# A helical minibinder on a DUF1847 protein

The surface this binder covers is largely helical and rich in aromatic and other nonpolar side chains. It belongs to the target, a DUF1847 domain-containing protein from Bacillota. The binder is a 64-residue chain with two helices joined by a loop.

Target sequence: MKCAYCALKMECSKKGRDCHGGTLELPEYKKPEVRPFVTYSAFLQHVYGNNLTRLQELIFIGLMMGHKQLGLVYCAGLHREGQLMIEALSPYFDVKAVCCGHCRAPGGDFQIDHHRKFDLYARDDCKMVDALNATDSPMHVSIGLCIEQDVLFNQYSQVPVTNFAVADWVLGHHPLSVVNTVYQKQKYL

Starting binder: DSEDEEELKKLKKEMVEVMQEVPELIMEEEEDGEPSEEVKEKFEEAMEIMKEMTAVPERIRRRR

In silico complex, binder last:
Amino acid sequence: MKCAYCALKMECSKKGRDCHGGTLELPEYKKPEVRPFVTYSAFLQHVYGNNLTRLQELIFIGLMMGHKQLGLVYCAGLHREGQLMIEALSPYFDVKAVCCGHCRAPGGDFQIDHHRKFDLYARDDCKMVDALNATDSPMHVSIGLCIEQDVLFNQYSQVPVTNFAVADWVLGHHPLSVVNTVYQKQKYL
Amino acid sequence: DSEDEEELKKLKKEMVEVMQEVPELIMEEEEDGEPSEEVKEKFEEAMEIMKEMTAVPERIRRRR
Repeated sequence: MKCAYCALKMECSKKGRDCHGGTLELPEYKKPEVRPFVTYSAFLQHVYGNNLTRLQELIFIGLMMGHKQLGLVYCAGLHREGQLMIEALSPYFDVKAVCCGHCRAPGGDFQIDHHRKFDLYARDDCKMVDALNATDSPMHVSIGLCIEQDVLFNQYSQVPVTNFAVADWVLGHHPLSVVNTVYQKQKYL
Repeated sequence: DSEDEEELKKLKKEMVEVMQEVPELIMEEEEDGEPSEEVKEKFEEAMEIMKEMTAVPERIRRRR
């Protein structure tokens, strides 16, 4: 709530101070399945800073974790980009890829309860998540899912997910750019 | 051609070997979180291998 306008903003980033007075513990970061991931990521950040692409980060982290497979879901509208990503990752991993359209069921006029948003694709199509959950992949990557599939994929994946891109056809899959300039704010907000 | 395919296979093997050595080095050096020169050299080697793999001709890419 207050972090964006916090008067002490330099304390947590520069000195590592816990704004709860040092009473907060993070026992989940000491777990054997989490600590290597956090440690390797910290070393990458120390060596490279902001000089790695996310693709480079995925490859380095996956190899350091000993991963042999990688789950991948991509938007049907980004089929070519999905192919290019598979080609880029396949030298390092056995890529288990599924298209979001592959798992799509016919929606029809499906009525849910009185006040819920009607969402034909999300209700009728869990097969993309189920297909990836059935693999031995220890991590899944999503590329350009629409907002409801993105939310449900992240919610129902049985392994960690990283969202490589999200669908924003107005802003070339870079939705954050909407707030970066006066021009984009005036046009799209 | 077959020379490019053999080069890519060799680079892939080298990349996996380099990146699987790093975890053992990091776990031995994690007391203060500062990476040793050896860890930094392994990351630099991995980056060079990745650049070489990217430079291999596109027709090998189409065979995958």

Target Phe60, Leu63 and Met64 form the middle of the site. Tyr40, Phe43, His46, Val47 and Tyr48 lie to one side, and Glu87, Pro91 and Tyr92 to the other. Both chains have a Phe43, so watch which is meant.

All structures and binding outcomes here are computed, and none has been checked by experiment. Each design changes the binder and is compared with the baseline, the best design so far.

## Along the second helix

Upon Thr54Asn, the complex is predicted to form about as readily as before. Neither side chain keeps a contact with the target, so this polar exchange in the second helix has little to alter. The starting design remains the baseline.

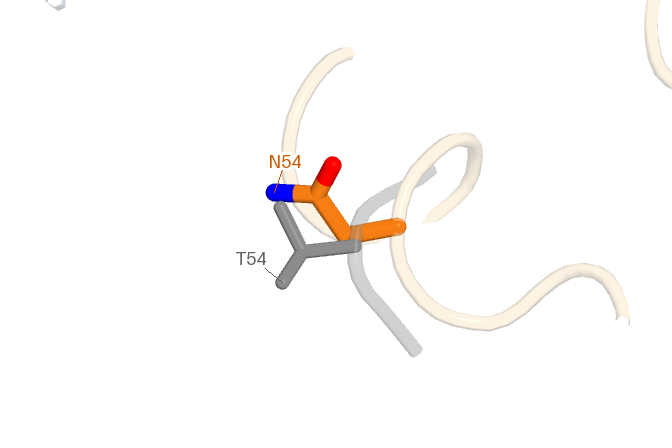
Thr54Asn, with the old side chain gray and the new one orange; target residues are blue in close-ups, but none is near enough to appear here. The close-ups each come from a single predicted structure, whose polar contacts are dashed; the discussion ignores those that don't recur across predictions.

The predicted affinity conferred by Gln20Asp, Glu44Leu and Ala46Met trails that of the baseline. Originally, Gln20 in the first helix grazes target Leu63 and Lys68, Glu44 grazes target Tyr48, and Ala46 rests against target Phe60. The new design cannot be placed reliably on the target, so its contacts are unknown. Methionine may crowd a space suited to alanine, but any of the changes could be responsible, and none is kept.

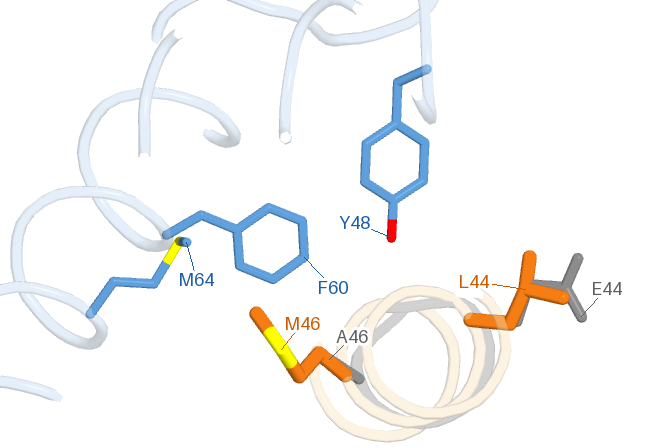
Ala46Met and Glu44Leu beside target Tyr48, Phe60 and Met64.

When Met47Leu and Arg61Lys are introduced, predicted binding declines. In the baseline, Met47 lies against target Tyr48 and Phe60, while Arg61 makes a salt bridge with target Glu87. Again the model finds no dependable arrangement of the complex. Both changes look conservative, yet leucine branches where methionine bends, and lysine lacks arginine's broad guanidinium group. Either difference might matter, and the baseline stands.

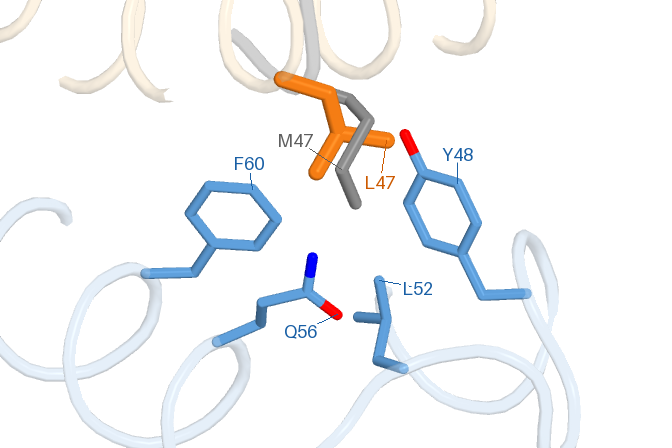
Met47Leu among target Tyr48, Leu52, Gln56 and Phe60.

## The first helix and the loop

The Lys12Arg and Glu34Gln variant is expected to leave the binder about as able to bind. Arg12 keeps lysine's packing against target Pro91 and adds a hydrogen bond to its backbone. In the loop, Gln34 packs against and hydrogen-bonds to target His46, which glutamate only brushed. Hydrogen bonds at an exposed rim compete with water, which may explain the lack of gain. Neither change is adopted.

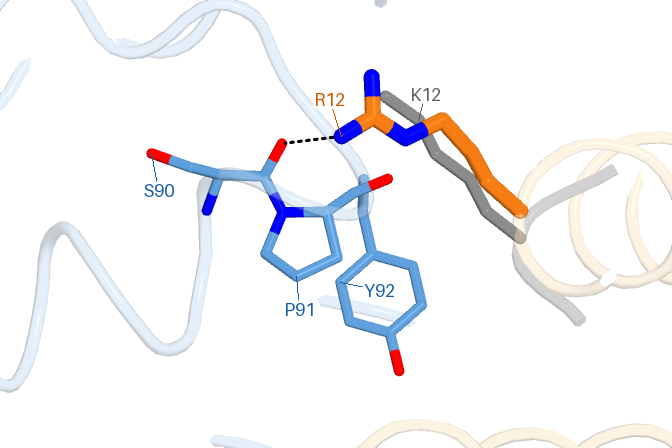
Lys12Arg near target Ser90, Pro91 and Tyr92.

Upon Asp1Met and Pro23Gly, the modelled complex forms more readily. Position 1 stays clear of the target. Pro23, within the first helix, packs against target Tyr40 and Met64, whereas Gly23 makes a backbone hydrogen bond to Tyr40. Binder Met27 now reaches target Arg35 and Thr39, and binder Phe43 gains target Phe60, though it loses Val47 and its hydrogen bond to Tyr48. Removing the rigid proline ring plausibly lets the helix settle differently, although the two changes are not tested apart. This design becomes the baseline.

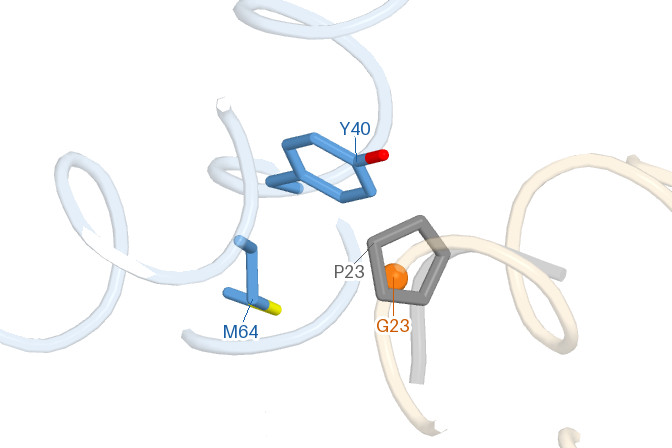
Pro23Gly beside target Tyr40 and Met64.

With Met15Thr and Val22Ala, predicted affinity falls far below the baseline's. Met15 spans target Phe60, Leu63 and Tyr92, but the short, polar threonine reaches only Tyr92. Ala22 gives up valine's light touch on target Met64. Both changes strip nonpolar bulk from the first helix, probably leaving the middle of the site poorly covered, and both are discarded.

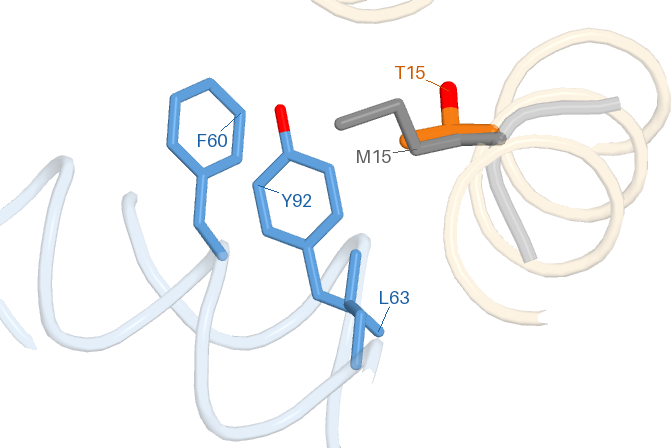
Met15Thr facing target Phe60, Leu63 and Tyr92.

When Leu8Phe and Glu24Ile enter the first helix, binding is predicted to weaken. Phe8 packs against target Pro91, which leucine only skimmed, and position 24 remains at the fringe of target Tyr40. Elsewhere, binder Met47 loses target Leu52. These contacts do not clearly explain the decline, but added hydrophobicity evidently does not guarantee a better design. The baseline is retained.

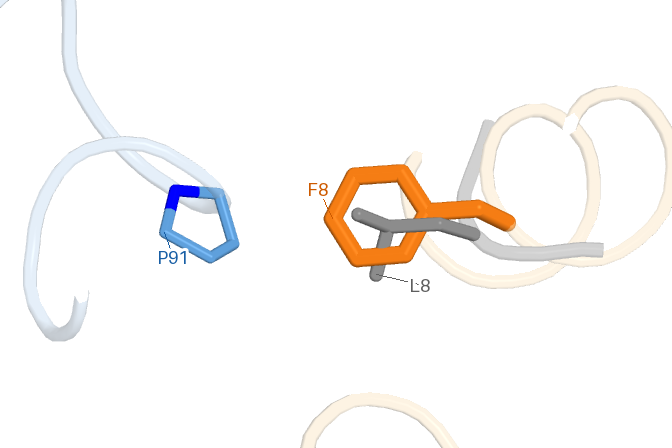
Leu8Phe next to target Pro91.

The Glu30Ala variant is thought, from the model, to leave the binder better able to bind. Glutamate at this loop position has no lasting contact, while alanine lightly touches target Arg35 and Thr39. Binder Pro35 also gains packing against target Val47. Removing a long, charged side chain that has no partner may let the loop sit closer. As the only change, it earns the credit and joins the baseline.

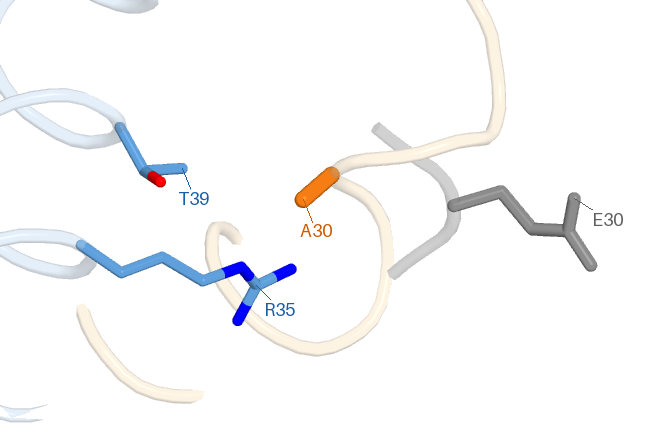
Glu30Ala near target Arg35 and Thr39.

Upon Val16Ile, the complex is computed to form about as readily. Valine just reaches target Leu63, and isoleucine makes no persistent contact despite its extra carbon. This first-helix position seems peripheral, and valine stays.

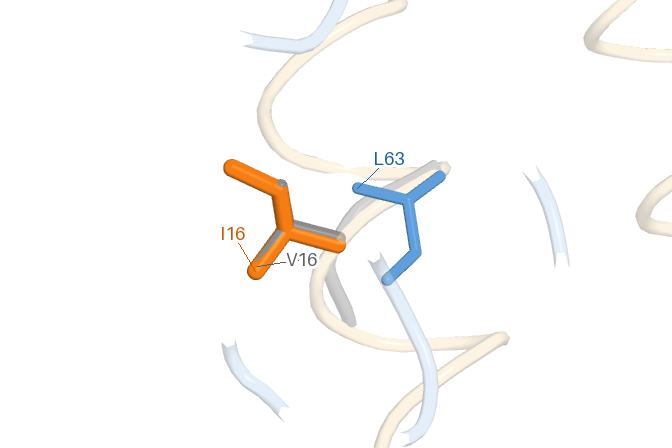
Val16Ile near target Leu63.

The affinity predicted for Val22Leu with Glu31Asp is lower than the baseline's. Leu22 packs more fully against target Met64 than valine does. In the loop, however, Glu31 forms a salt bridge with target Arg35, and Asp31 does not. Binder Glu34 and Pro35 also lose their contacts with target His46. Aspartate has the same charge but is one carbon shorter, so insufficient reach is a plausible cause. The pair is dropped.

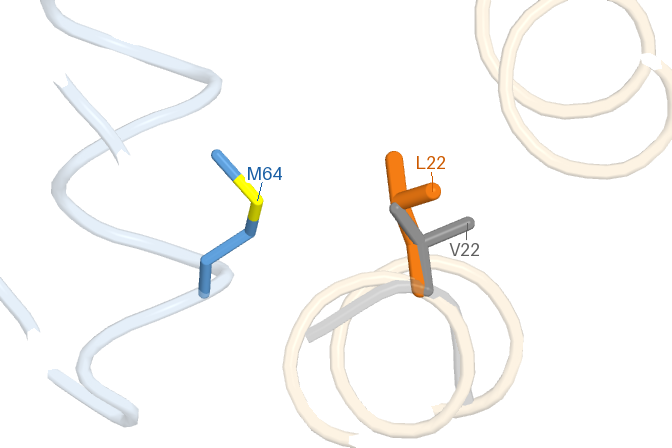
Val22Leu beside target Met64.

## Around the aromatic patch

When Pro35Asn and Phe43Ile are introduced, predicted binding declines sharply. Pro35 lays its ring against target Phe43, His46 and Val47, whereas asparagine holds none of them. Binder Phe43, in the second helix, touches target Phe43, Leu44, Tyr48, Phe60 and Met64; isoleucine retains only Tyr48 and Phe60. A smaller, branched side chain apparently cannot cover the same area as the flat ring. Both changes remove packing, so the blame cannot be divided, and the baseline stays.

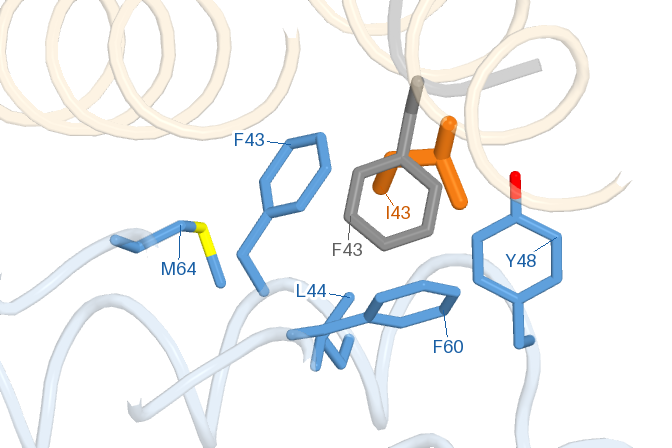
Binder Phe43Ile among target Phe43, Leu44, Tyr48, Phe60 and Met64.

The Lys10Arg variant is predicted to be about as capable of binding as the baseline. This first-helix position keeps its positive charge and makes no regular target contact with either residue. Binder Ile26 picks up target Thr39 without evident benefit, and the change is not carried forward.

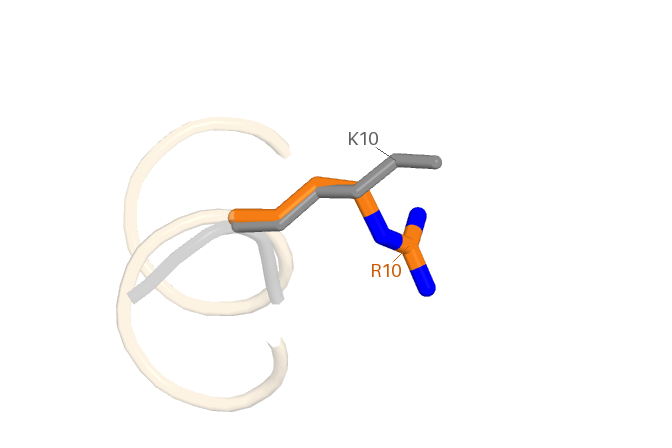
Lys10Arg, with no target residue close enough to be drawn.

Upon Pro35Phe and Met50Lys, the modelled complex forms far less readily. Phe35 still meets target Phe43 and His46 but trades Val47 for Ala42. Met50, in the second helix, packs against target Ile59, Phe60 and Tyr92, while lysine keeps only Phe60. A charge on this nonpolar patch is probably costly, and the loop may also miss proline's constraint on its backbone. Neither change is kept.

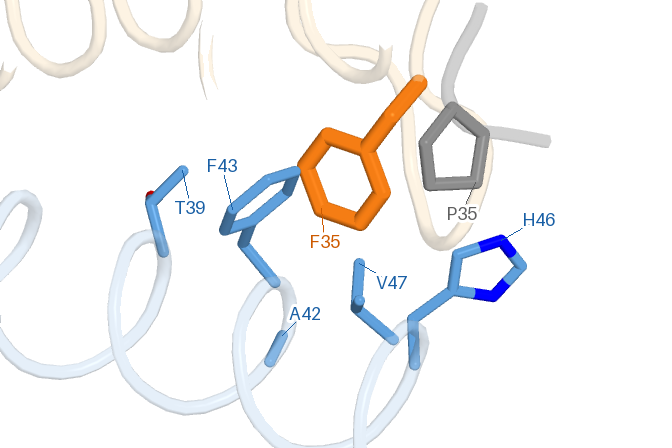
Pro35Phe against target Thr39, Ala42, Phe43, His46 and Val47.

The computed affinity with Glu29Gln, Pro57Ala and Glu58Ala exceeds that of the baseline. At the end of the first helix, neutral Gln29 packs against target Phe43, where glutamate made no sustained contact. Positions 57 and 58 stay off the target, though alanine may steady the second helix, especially in place of proline. Binder Val22 gains packing on target Met64, and binder Phe43 exchanges target Phe43 for Val47. The credit belongs to the set, which forms the new baseline.

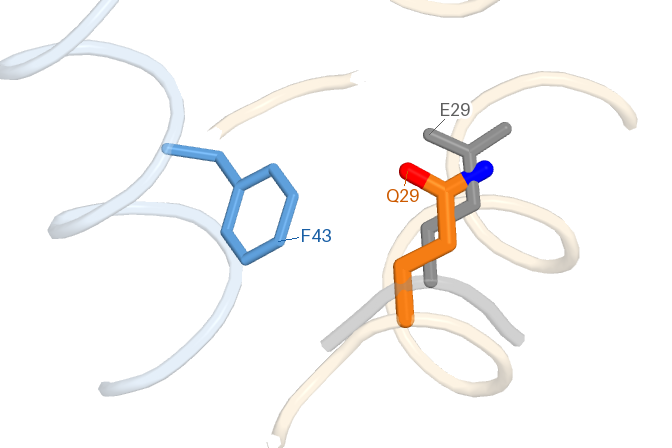
Glu29Gln beside target Phe43.

## Either side of target Phe60

When Lys12Val, Val22His and Met50Leu are introduced, predicted binding drops steeply. Val12 packs against target Pro91, which lysine only grazes in this baseline. His22 keeps target Met64 and adds target Phe43, but brings a polar ring into nonpolar surroundings. Leu50 loses methionine's packing against target Ile59 and Phe60 and merely brushes Gln56. Both designs that replace Met50 fare much worse, suggesting that its flexible, unbranched chain matters, although neither changes it alone. The baseline is unchanged.

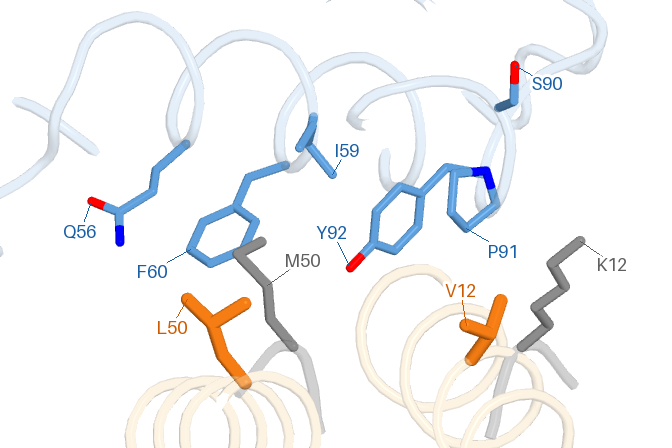
Met50Leu and Lys12Val near target Gln56, Ile59, Phe60, Pro91 and Tyr92.

The Val22Leu, Asp32Ser and Arg63Ala variant is expected to bind about as well as the baseline. Leucine, like valine, packs against target Met64, while binder positions 32 and 63 remain out of contact. Leucine's apparent tolerance here points toward Glu31Asp as the cause of the earlier decline, though the baselines differ. These changes are not adopted.

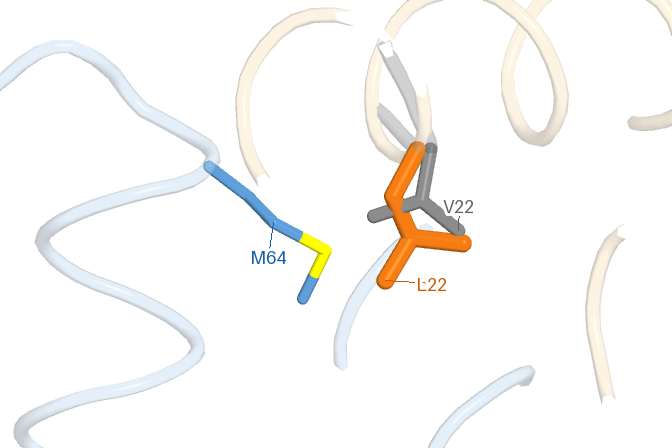
Val22Leu next to target Met64.

## The whole interface

The best design carries Asp1Met, Pro23Gly, Glu29Gln, Glu30Ala, Pro57Ala and Glu58Ala. Its interface is modelled with confidence, and it is predicted to bind far better than the starting design.

Final binder: MSEDEEELKKLKKEMVEVMQEVGELIMEQAEDGEPSEEVKEKFEEAMEIMKEMTAVAARIRRRR

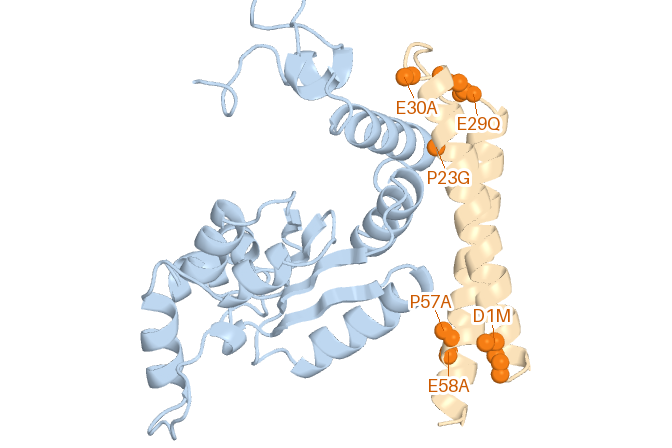
The final complex, with the target pale blue, the binder pale orange and side chains that differ from the start shown as orange spheres.

The predictions favor a broad nonpolar face around target Phe60. Binder Met15, Met19, Met47 and Met50 supply flexible packing, with Phe43 as a wide aromatic surface and Ala46 as a small neighbor. Valine or leucine suits binder position 22, against target Met64. Binder Ile26, Met27 and Pro35 cover the target helix running from Arg35 to Val47, and Met53 covers target Pro91 and Tyr92. At the edges, binder Glu31 and Arg61 have the charge and reach to pair with target Arg35 and Glu87.

The predictions also favor alanine at binder position 30 and, with less certainty because they arrive with other changes, glycine at 23, glutamine at 29 and alanines at 57 and 58. They argue against shrinking, branching or charging the central side chains, replacing Pro35, or shortening the salt-bridge partners, though most of that evidence comes from combined changes. Extra hydrogen bonds or bulk near target Pro91 bring no predicted gain in these designs.